The surface covered by this antibody Fv is a patch of strands and loops, mixing aliphatic side chains with charged ones and exposed backbone. It belongs to a copper amine oxidase N-terminal domain-containing protein from Paenibacillus, and the sequence may be just one domain of it. All structures and binding outcomes here come from computation, not measurement.

Target: MDEKVLEFEQLPILVDGTTLVPMRKIFESLGAEIEWHAETSTVTAHKGQTTIQLTIDSDSAIINGELTKLDAPPIIKIGVTLVPVRFISESLGTKVEWKETTKTVQITSN

Starting Fv: VH: EVQLQESGPGLVKPSQSLSLTCTVTGYSITGPYSWNWLRQLPGNKLEWMGYIAFGGYVYYNPSLKRRISITRDTSKNQFFLQLNSVTTEDTATYYCARTPITSLSEDVYWGQGTSVTVSS VL: DIQMTQTTSSLSASLGDRVTISCRASQDIYKDLNWYQQKPDGTVKLLIYYSSNLRSGVPSRFSGSGSGTDYSLTISNLDQDDIATYFCQQGYGITWTFGGGTKLEIK

Predicted structure:
């Protein structure tokens, strides 16, 4: 069981009770490849056989071709894409937790 | 060149609803931008009211959330403001604006503004 | 909400002068700060985005600076066309907020 603790310069943002966290640093630490598509404001992520497509300001995502409802839309703040922390856990099959007291993201694989 | 134009009644009675239309030309409102309503209250008080995202998701200023509705008609390339239960404190110049998804972009365009008076 | 303060509501200067308009945020906004010009007829235009980036077509005598909570707009070589009200606006929060504006008059 591998545990990772990530620190962020930017704090997570709370939107209607949903915690949004920086996507790129977390996904890349888990071995996912991320591409930004400016013309459609979408992020595509790939890890193994999993393909994810997110659109900024849309509360739905596509996971392996299937539409999935998000707890809150992804947003961009100061060049950083923020997504619901629960979406990361569910899409990558990892336990991802925000720790308010230390202002860190804890990642537990397997 | 993208252009935004506000339209609607300039006079609304207290307790009624204020309805405004923003007509967009030169760009589709389904393009990846935010489609905003703003107003300028007396004393130079600019207030962001909310936006409808290009995919249809809507964000509201919490101070207005119980009274405001922002909708769109993509076939007419228009988006709309409805503000319910108005009082004289809603007298303002109303603007629509297109703003970028990211703060690192200069693609910001405001309409000319339309004056709305709430009065008996 | 993040409060934006422009302590100077009105400013008089002469043609050719350099003026600086200040804007302070109630918290760090990470340079997510825009400057707008509102002409007397009510038209609003973006001048500066992301604290210091000059919008295409805006004269180079306009400049912005700042970080953290303290930001400023500088207008050099004042021209008659610069008669306007200037607003700062933060875009970091979910709710965008504006400063109270600084009205520039030329003597």
């Amino acid at each position: 069981m591998d545990e990772k603790v990530l620190e962020f310069e930017q704090l997570p943002i709370l939107v209607d009770g949903t915690t949004l966290v920086p996507m790129r640093k977390i996904f890349e630490s888990l071995g996912a490849e991320i591409e930004w598509h400016a013309e459609t404001s979408t992020v595509t992520a790939h890890k193994g056989q999993t393909t994810i497509q997110l659109t900024i300001d849309s509360d739905s995502a596509i996971i392996n071709g299937e539409l999935t409802k998000l707890d809150a839309p992804p947003i961009i703040k100061i060049g950083v894409t923020l997504v619901p922390v629960r979406f990361i856990s569910e899409s990558l099959g990892t336990k991802v937790e925000w720790k308010e007291t230390t202002k860190t993201v804890q990642i537990t694989s397997n | 060149e993208v252009q935004l134009q506000e339209s609607g009644p300039g006079l609304v009675k207290p307790s009624q609803s204020l309805s405004l239309t923003c007509t967009v030309t030169g760009y589709s409102i389904t393009g990846p931008y935010s489609w905003n309503w703003l107003r300028q209250l007396p004393g130079n008080k600019l207030e962001w009211m909310g936006y409808i995202a290009f995919g249809g998701y809507v964000y509201y200023n919490p101070s207005l959330k119980r009274r405001i509705s922002i909708t769109r008609d993509t076939s007419k390339n228009q988006f709309f403001l409805q503000l319910n239960s108005v009082t004289t404190e809603d007298t303002a110049t109303y603007y629509c604006a297109r703003t970028p998804i990211t703060s690192l972009s200069e693609d910001v365009y405001w309409g000319q503004g339309t004056s709305v008076t709430v009065s008996s | 909400d993040i409060q934006m303060t422009q302590t100077t509501s009105s400013l008089s200067a002469s043609l050719g002068d350099r003026v600086t308009i200040s804007c302070r945020a109630s918290q760090d906004i990470y340079k997510d700060l825009n400057w707008y010009q509102q002409k007397p007829d009510g038209t609003v235009k973006l001048l500066i985005y992301y604290s210091s980036n000059l919008r295409s077509g805006v004269p180079s005598r306009f400049s912005g600076s700042g970080s953290g909570t303290d930001y400023s707009l500088t207008i050099s070589n004042l021209d008659q066309d610069d008669i306007a009200t200037y607003f700062c606006q933060q875009g970091y929060g979910i709710t965008w907020t504006f400063g109270g504006g600084t009205k520039l008059e030329i003597k």

Numbering runs sequentially along each chain. Binder residues are marked VH or VL, and unmarked residues are the target's. Each mutant is compared with the parent sequence, the best design up to that point.

At the start, CDR-H2 lies against Thr55, Asp57, Asp59 and Pro73, while CDR-H3 touches Ile56. CDR-L1 rests on Ile78, and CDR-L3 hydrogen-bonds through its backbone to Lys77 and packs against Gln10, Ile13 and Val15.

## Mutant 1

Q: What happens with VH F54W in CDR-H2, VL Y30K in CDR-L1 and VL G91S in CDR-L3?

A: Computed binding goes down sharply, and no reliable pose emerges. In the parent sequence, VH Phe54 packs against Thr55, VL Tyr30 covers Ile78, and the VL Gly91 backbone bonds to Lys77. A bulkier ring, a charge beside an isoleucine or a less flexible backbone could each be responsible.

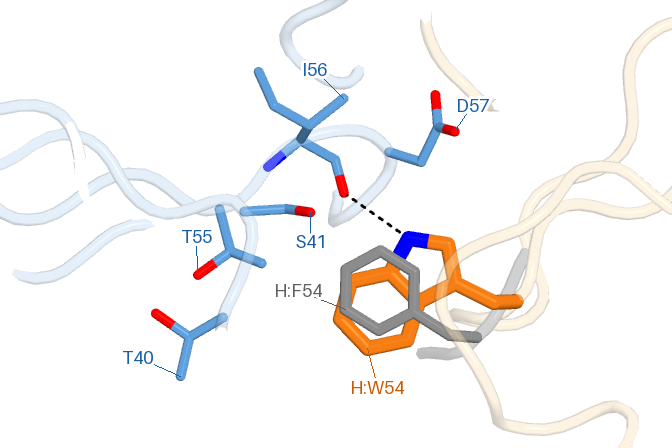
VH F54W near Ser41, Thr55 and Asp57, with the old side chain gray, the new one orange and target residues blue. Only one of the repeated predictions is pictured each time, with dashes for its possible hydrogen bonds; the text goes by what most predictions agree on, which may be fewer bonds.

## Mutant 2

Q: How does VH F54L fare alongside VL G93D in CDR-L3?

A: The pair is predicted to be very damaging, leaving the pose uncertain. Leucine lacks the flat ring that lay on Thr55, and aspartate may constrain the backbone through which VL Gly93 bonds to Lys77. Their effects cannot be separated.

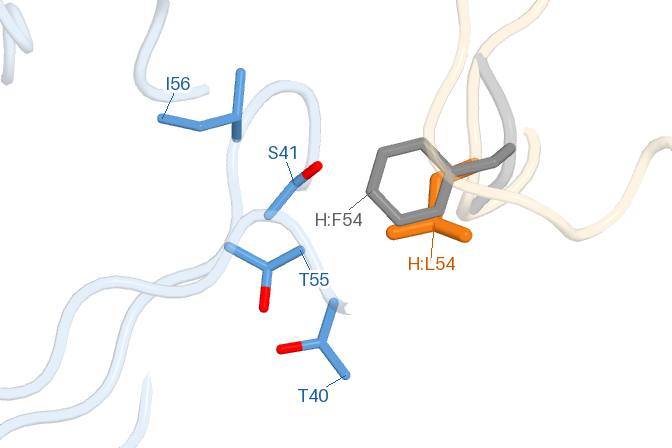
VH F54L beside Thr40, Ser41, Thr55 and Ile56.

## Mutant 3

Q: What about VH S103K in CDR-H3 with VL Y30L?

A: This mutant is far inferior by the score and has no dependable pose. Both original residues meet Ile78, VH Ser103 lightly and VL Tyr30 firmly. A long, charged lysine may fit poorly there, and leucine offers less surface than tyrosine.

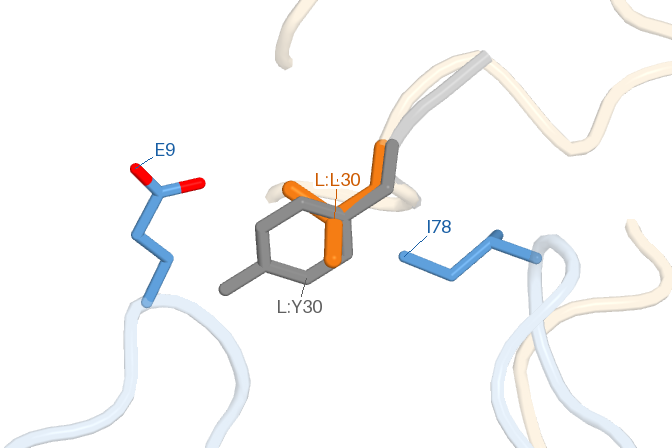
VL Y30L, overlaid on the parent pose, with Glu9 and Ile78.

## Mutant 4

Q: What does VH S103V do alone?

A: Computed binding drops steeply, with no convincing pose. The serine only grazes Ile78, so valine might seem a natural partner, and that slight contact does not explain the loss. Perhaps the loop needs a small residue or a hydroxyl here.

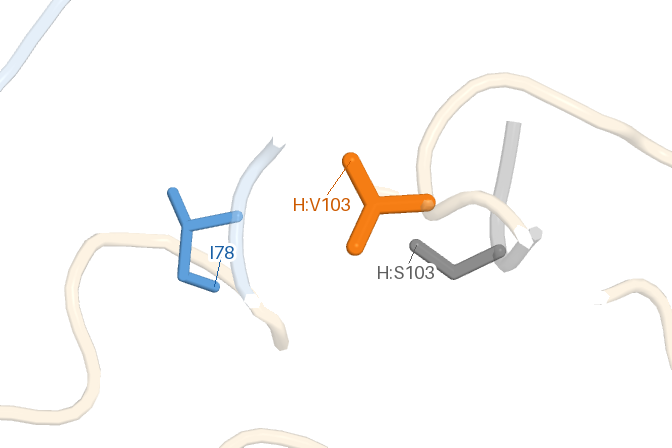
VH S103V next to Ile78.

## Mutant 5

Q: Where do VH Y57V and VH Y59A in CDR-H2, plus VL G93T, take the design?

A: They are predicted to be severely damaging, and the complex cannot be placed with confidence. VH Tyr57 packed against Asp59 and Pro73, while VH Tyr59 packed on and hydrogen-bonded to Asp57. Smaller side chains probably cannot reach these partners, though altering VL Gly93 beside Lys77 may also contribute.

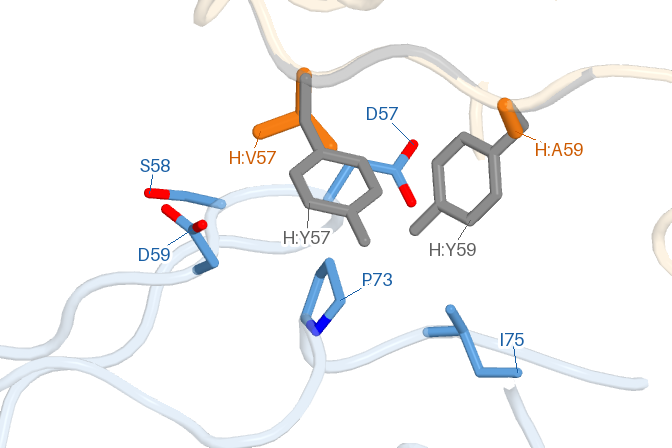
VH Y57V and VH Y59A, overlaid on the parent pose, near Asp57, Asp59 and Pro73.

## Mutant 6

Q: What follows from VH Y59P with VL D32S in CDR-L1?

A: The result is much inferior by the score, without a trustworthy pose. Proline cannot supply the tyrosine hydroxyl that suits Asp57, and it restricts the backbone. VL Asp32 only brushed Ile78, but its swap cannot be cleared of blame.

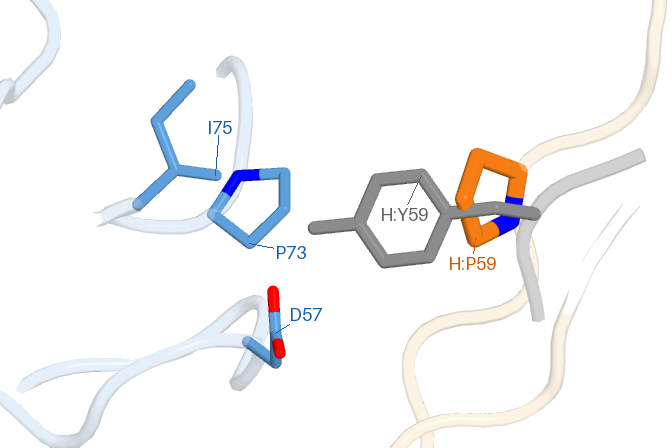
VH Y59P with Asp57, Pro73 and Ile75.

## Mutant 7

Q: How do VH Y57S and the CDR-L3 swap VL W96L work together?

A: Computed binding goes far down, and no pose is well defined. Serine keeps a hydroxyl but gives up the ring that lay against Asp59 and Pro73. VL Trp96 had no stable target contact, so any effect from it would probably be indirect.

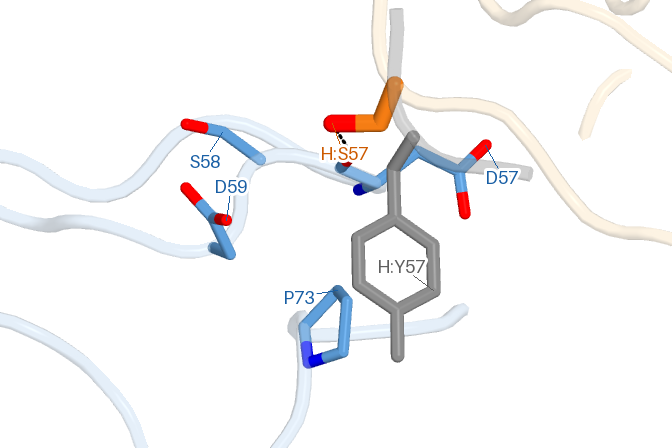
VH Y57S facing Asp57, Ser58, Asp59 and Pro73.

## Mutant 8

Q: What does VH G55T do in CDR-H2?

A: It is predicted to be highly advantageous, and the mutant becomes the parent sequence. Glycine made no lasting contact. Threonine hydrogen-bonds to the Asp57 backbone and packs against Asp57 and Ser58. Its short, branched side chain carries both a hydroxyl and a methyl, which seems to suit this polar loop.

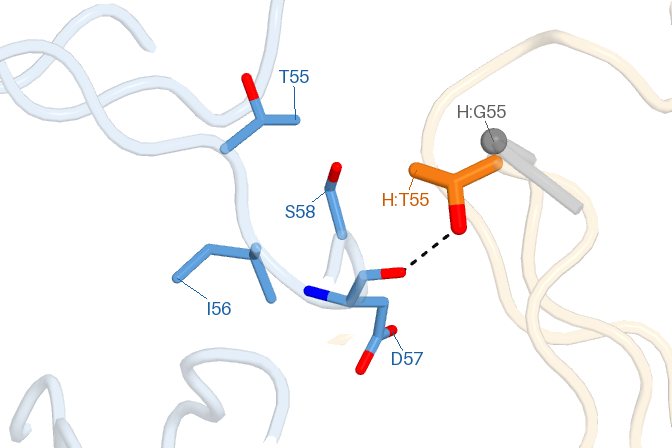
VH G55T beside Thr55, Ile56, Asp57 and Ser58.

## Mutant 9

Q: What comes of VH T102N in CDR-H3 with VL G91D and VL G93Y?

A: Computed binding goes up, and all three swaps are carried forward. VH Thr102 only skimmed Ile76 and Gly79, whereas asparagine packs on Ile76 and bonds to the Gly79 backbone. VL Asp91 keeps its backbone bond to Lys77 and adds a salt bridge, pairing opposite charges. VL Tyr93 loses the glycine's bond to Lys77 and makes only glancing contacts.

Nearby, VH Ser103 gains a bond to the Ile78 backbone and VH Leu104 packs on Ile78. VL Tyr30 trades Ile78 for Glu9, and VL Ile94 loses Ile13. The new polar pairings plausibly help, but no single swap can take the credit.

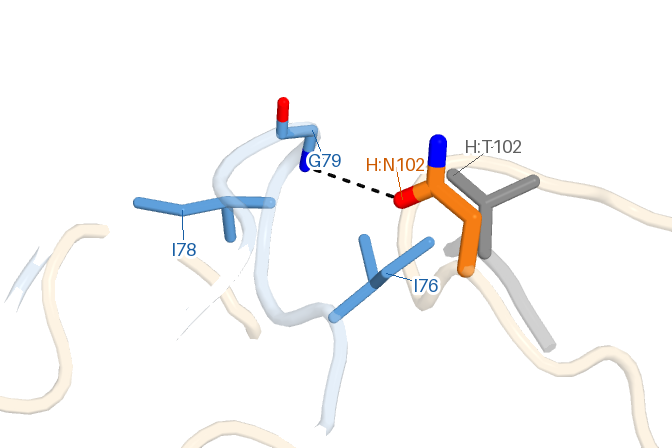
VH T102N with Ile76, Ile78 and Gly79.

## Mutant 10

Q: How does VH T55N compare?

A: It is far inferior by the score. Asparagine retains the bond to the Asp57 backbone but loses the packing on Asp57 and Ser58, and a new contact between VH Tyr59 and Pro73 does not compensate. Since glycine also lacked that packing, threonine's shape appears to matter beyond its hydrogen bond.

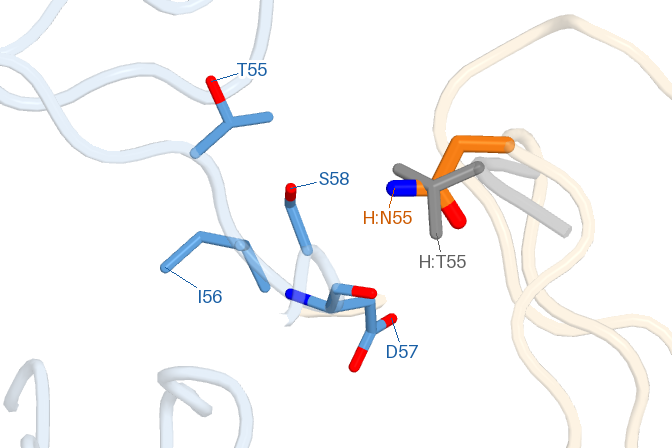
VH T55N near Ile56, Asp57 and Ser58.

## Mutant 11

Q: What is the effect of VH I101R in CDR-H3 and VL Y92P in CDR-L3?

A: Computed binding falls a long way. Arginine still packs on Ile56, as isoleucine did, and also reaches Asp57. VL Tyr92 had packed against Gln10, Ile13, Lys77 and Ile78 and bonded to the Leu11 backbone, but proline merely brushes Ile13 and Lys77. VL Tyr30 also loses contacts with Glu9, Gln10 and Leu11. These losses make proline the likelier cause, though it is not isolated.

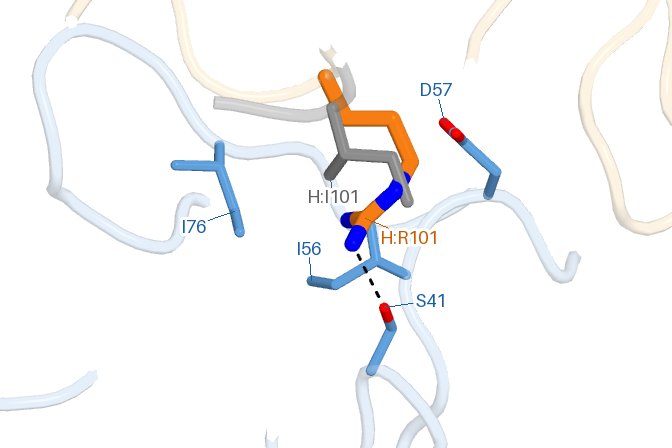
VH I101R among Ser41, Ile56, Asp57 and Ile76.

## Mutant 12

Q: What about VH I101T and VH S103R, with VL Y50S in CDR-L2?

A: The combination is predicted to be strongly damaging. Threonine only grazes Ile56, arginine loses the serine's bond to the Ile78 backbone, and VL Ser50 gives up the tyrosine's packing on Ile78. VH Asn102 also loses its bond to Gly79, while VH Tyr51 gains packing on Asp57. Removing nonpolar cover from both isoleucines is probably part of the cost.

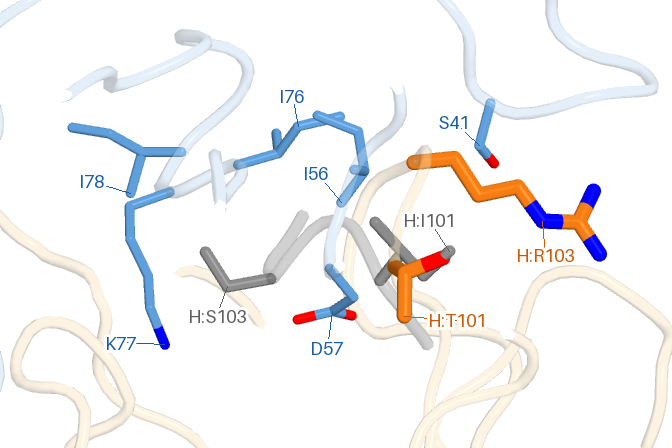
VH I101T and VH S103R around Ile56, Ile76, Lys77 and Ile78.

## Mutant 13

Q: How does VH Y57V fare with VL Y30Q?

A: By the score, this mutant is markedly inferior. Valine makes only faint contact with Asp59 and Pro73, although VH Tyr59 picks up Pro73. Glutamine replaces the tyrosine's packing on Glu9, Gln10 and Leu11, and its bond to the Leu11 backbone, with light touches. VL Tyr92 loses contacts too, suggesting that it and VL Tyr30 support each other.

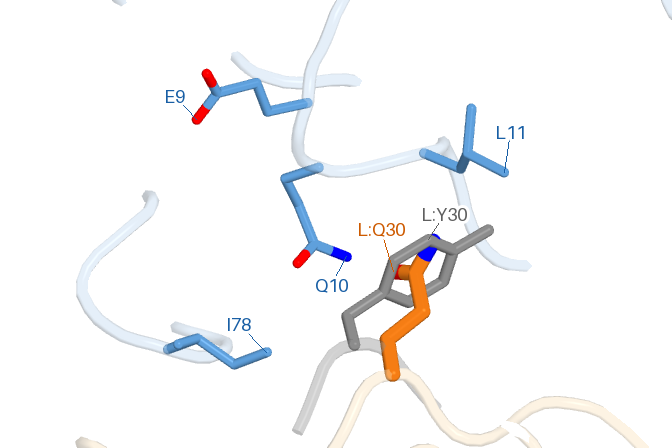
VL Y30Q beside Glu9, Gln10, Leu11 and Ile78.

## Mutant 14

Q: What happens with VH P32G in CDR-H1, VH Y57N and VH Y59D?

A: Computed binding goes down heavily, and no credible pose remains. VH Pro32 lightly touched Ser41, VH Tyr57 packed on Asp59 and Pro73, and VH Tyr59 now lay against Val15. Both rings disappear, the new aspartate may be repelled by this acidic region, and glycine may loosen its loop.

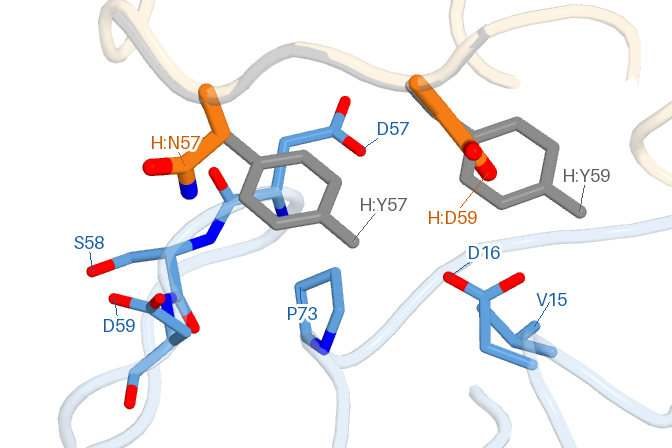
VH Y57N and VH Y59D, overlaid on the parent pose, near Val15, Asp57, Asp59 and Pro73.

## Mutant 15

Q: What do VH Y51R in CDR-H2 and VL W96P produce?

A: The pair is predicted to be advantageous, and both swaps are kept. VH Tyr51 only grazed Asp57 and VL Trp96 only grazed Lys77, and neither replacement holds a stable target contact. The contacts therefore do not explain the gain.

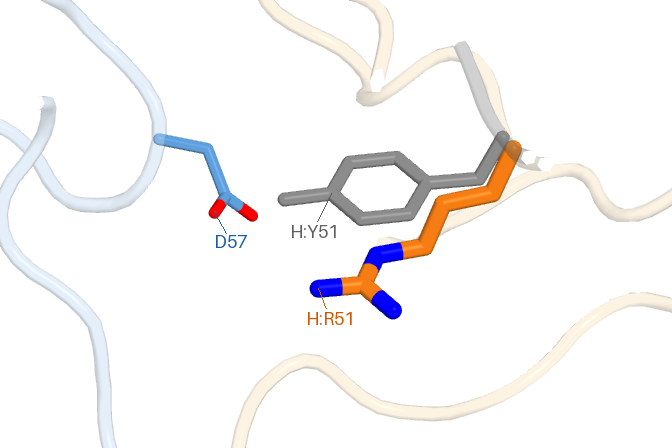
VH Y51R with Asp57.

## What the target wants

Mutant 15 is the best design overall, far superior to the start by the score and with a confidently modelled interface. It carries VH Y51R, G55T and T102N with VL G91D, G93Y and W96P.

Final Fv: VH: EVQLQESGPGLVKPSQSLSLTCTVTGYSITGPYSWNWLRQLPGNKLEWMGRIAFTGYVYYNPSLKRRISITRDTSKNQFFLQLNSVTTEDTATYYCARTPINSLSEDVYWGQGTSVTVSS VL: DIQMTQTTSSLSASLGDRVTISCRASQDIYKDLNWYQQKPDGTVKLLIYYSSNLRSGVPSRFSGSGSGTDYSLTISNLDQDDIATYFCQQDYYITPTFGGGTKLEIK

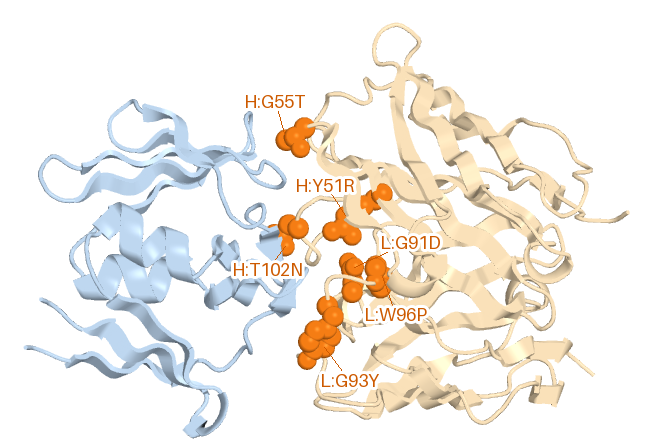
The final complex, with the target pale blue, the binder pale orange and side chains that differ from the start as orange spheres.

Around Asp57, the predictions favor threonine at VH 55, which both bonds and packs, surrounded by aromatic rings: VH Phe54 on Ser41 and Thr55, VH Tyr57 on Asp59 and Pro73, and VH Tyr59 on Asp57. Nearby, Ile56 takes nonpolar cover from VH Ile101.

From Ile76 to Gly79, they favor small polar residues, VH Asn102 and VH Ser103, that bond to exposed backbone. VL Asp91 answers the charge of Lys77, while VH Leu104, VL Asp32 and VL Tyr50 enclose Ile78. VL Tyr30 and VL Tyr92 hold the stretch from Glu9 to Ile13, and VL Ile94 covers Val15.

The predictions argue against asparagine or glycine at VH 55 and valine at VH 103, each compared singly. They also discourage long basic residues at VH 103 and replacing the well-packed aromatic rings, though that evidence comes only from combined swaps.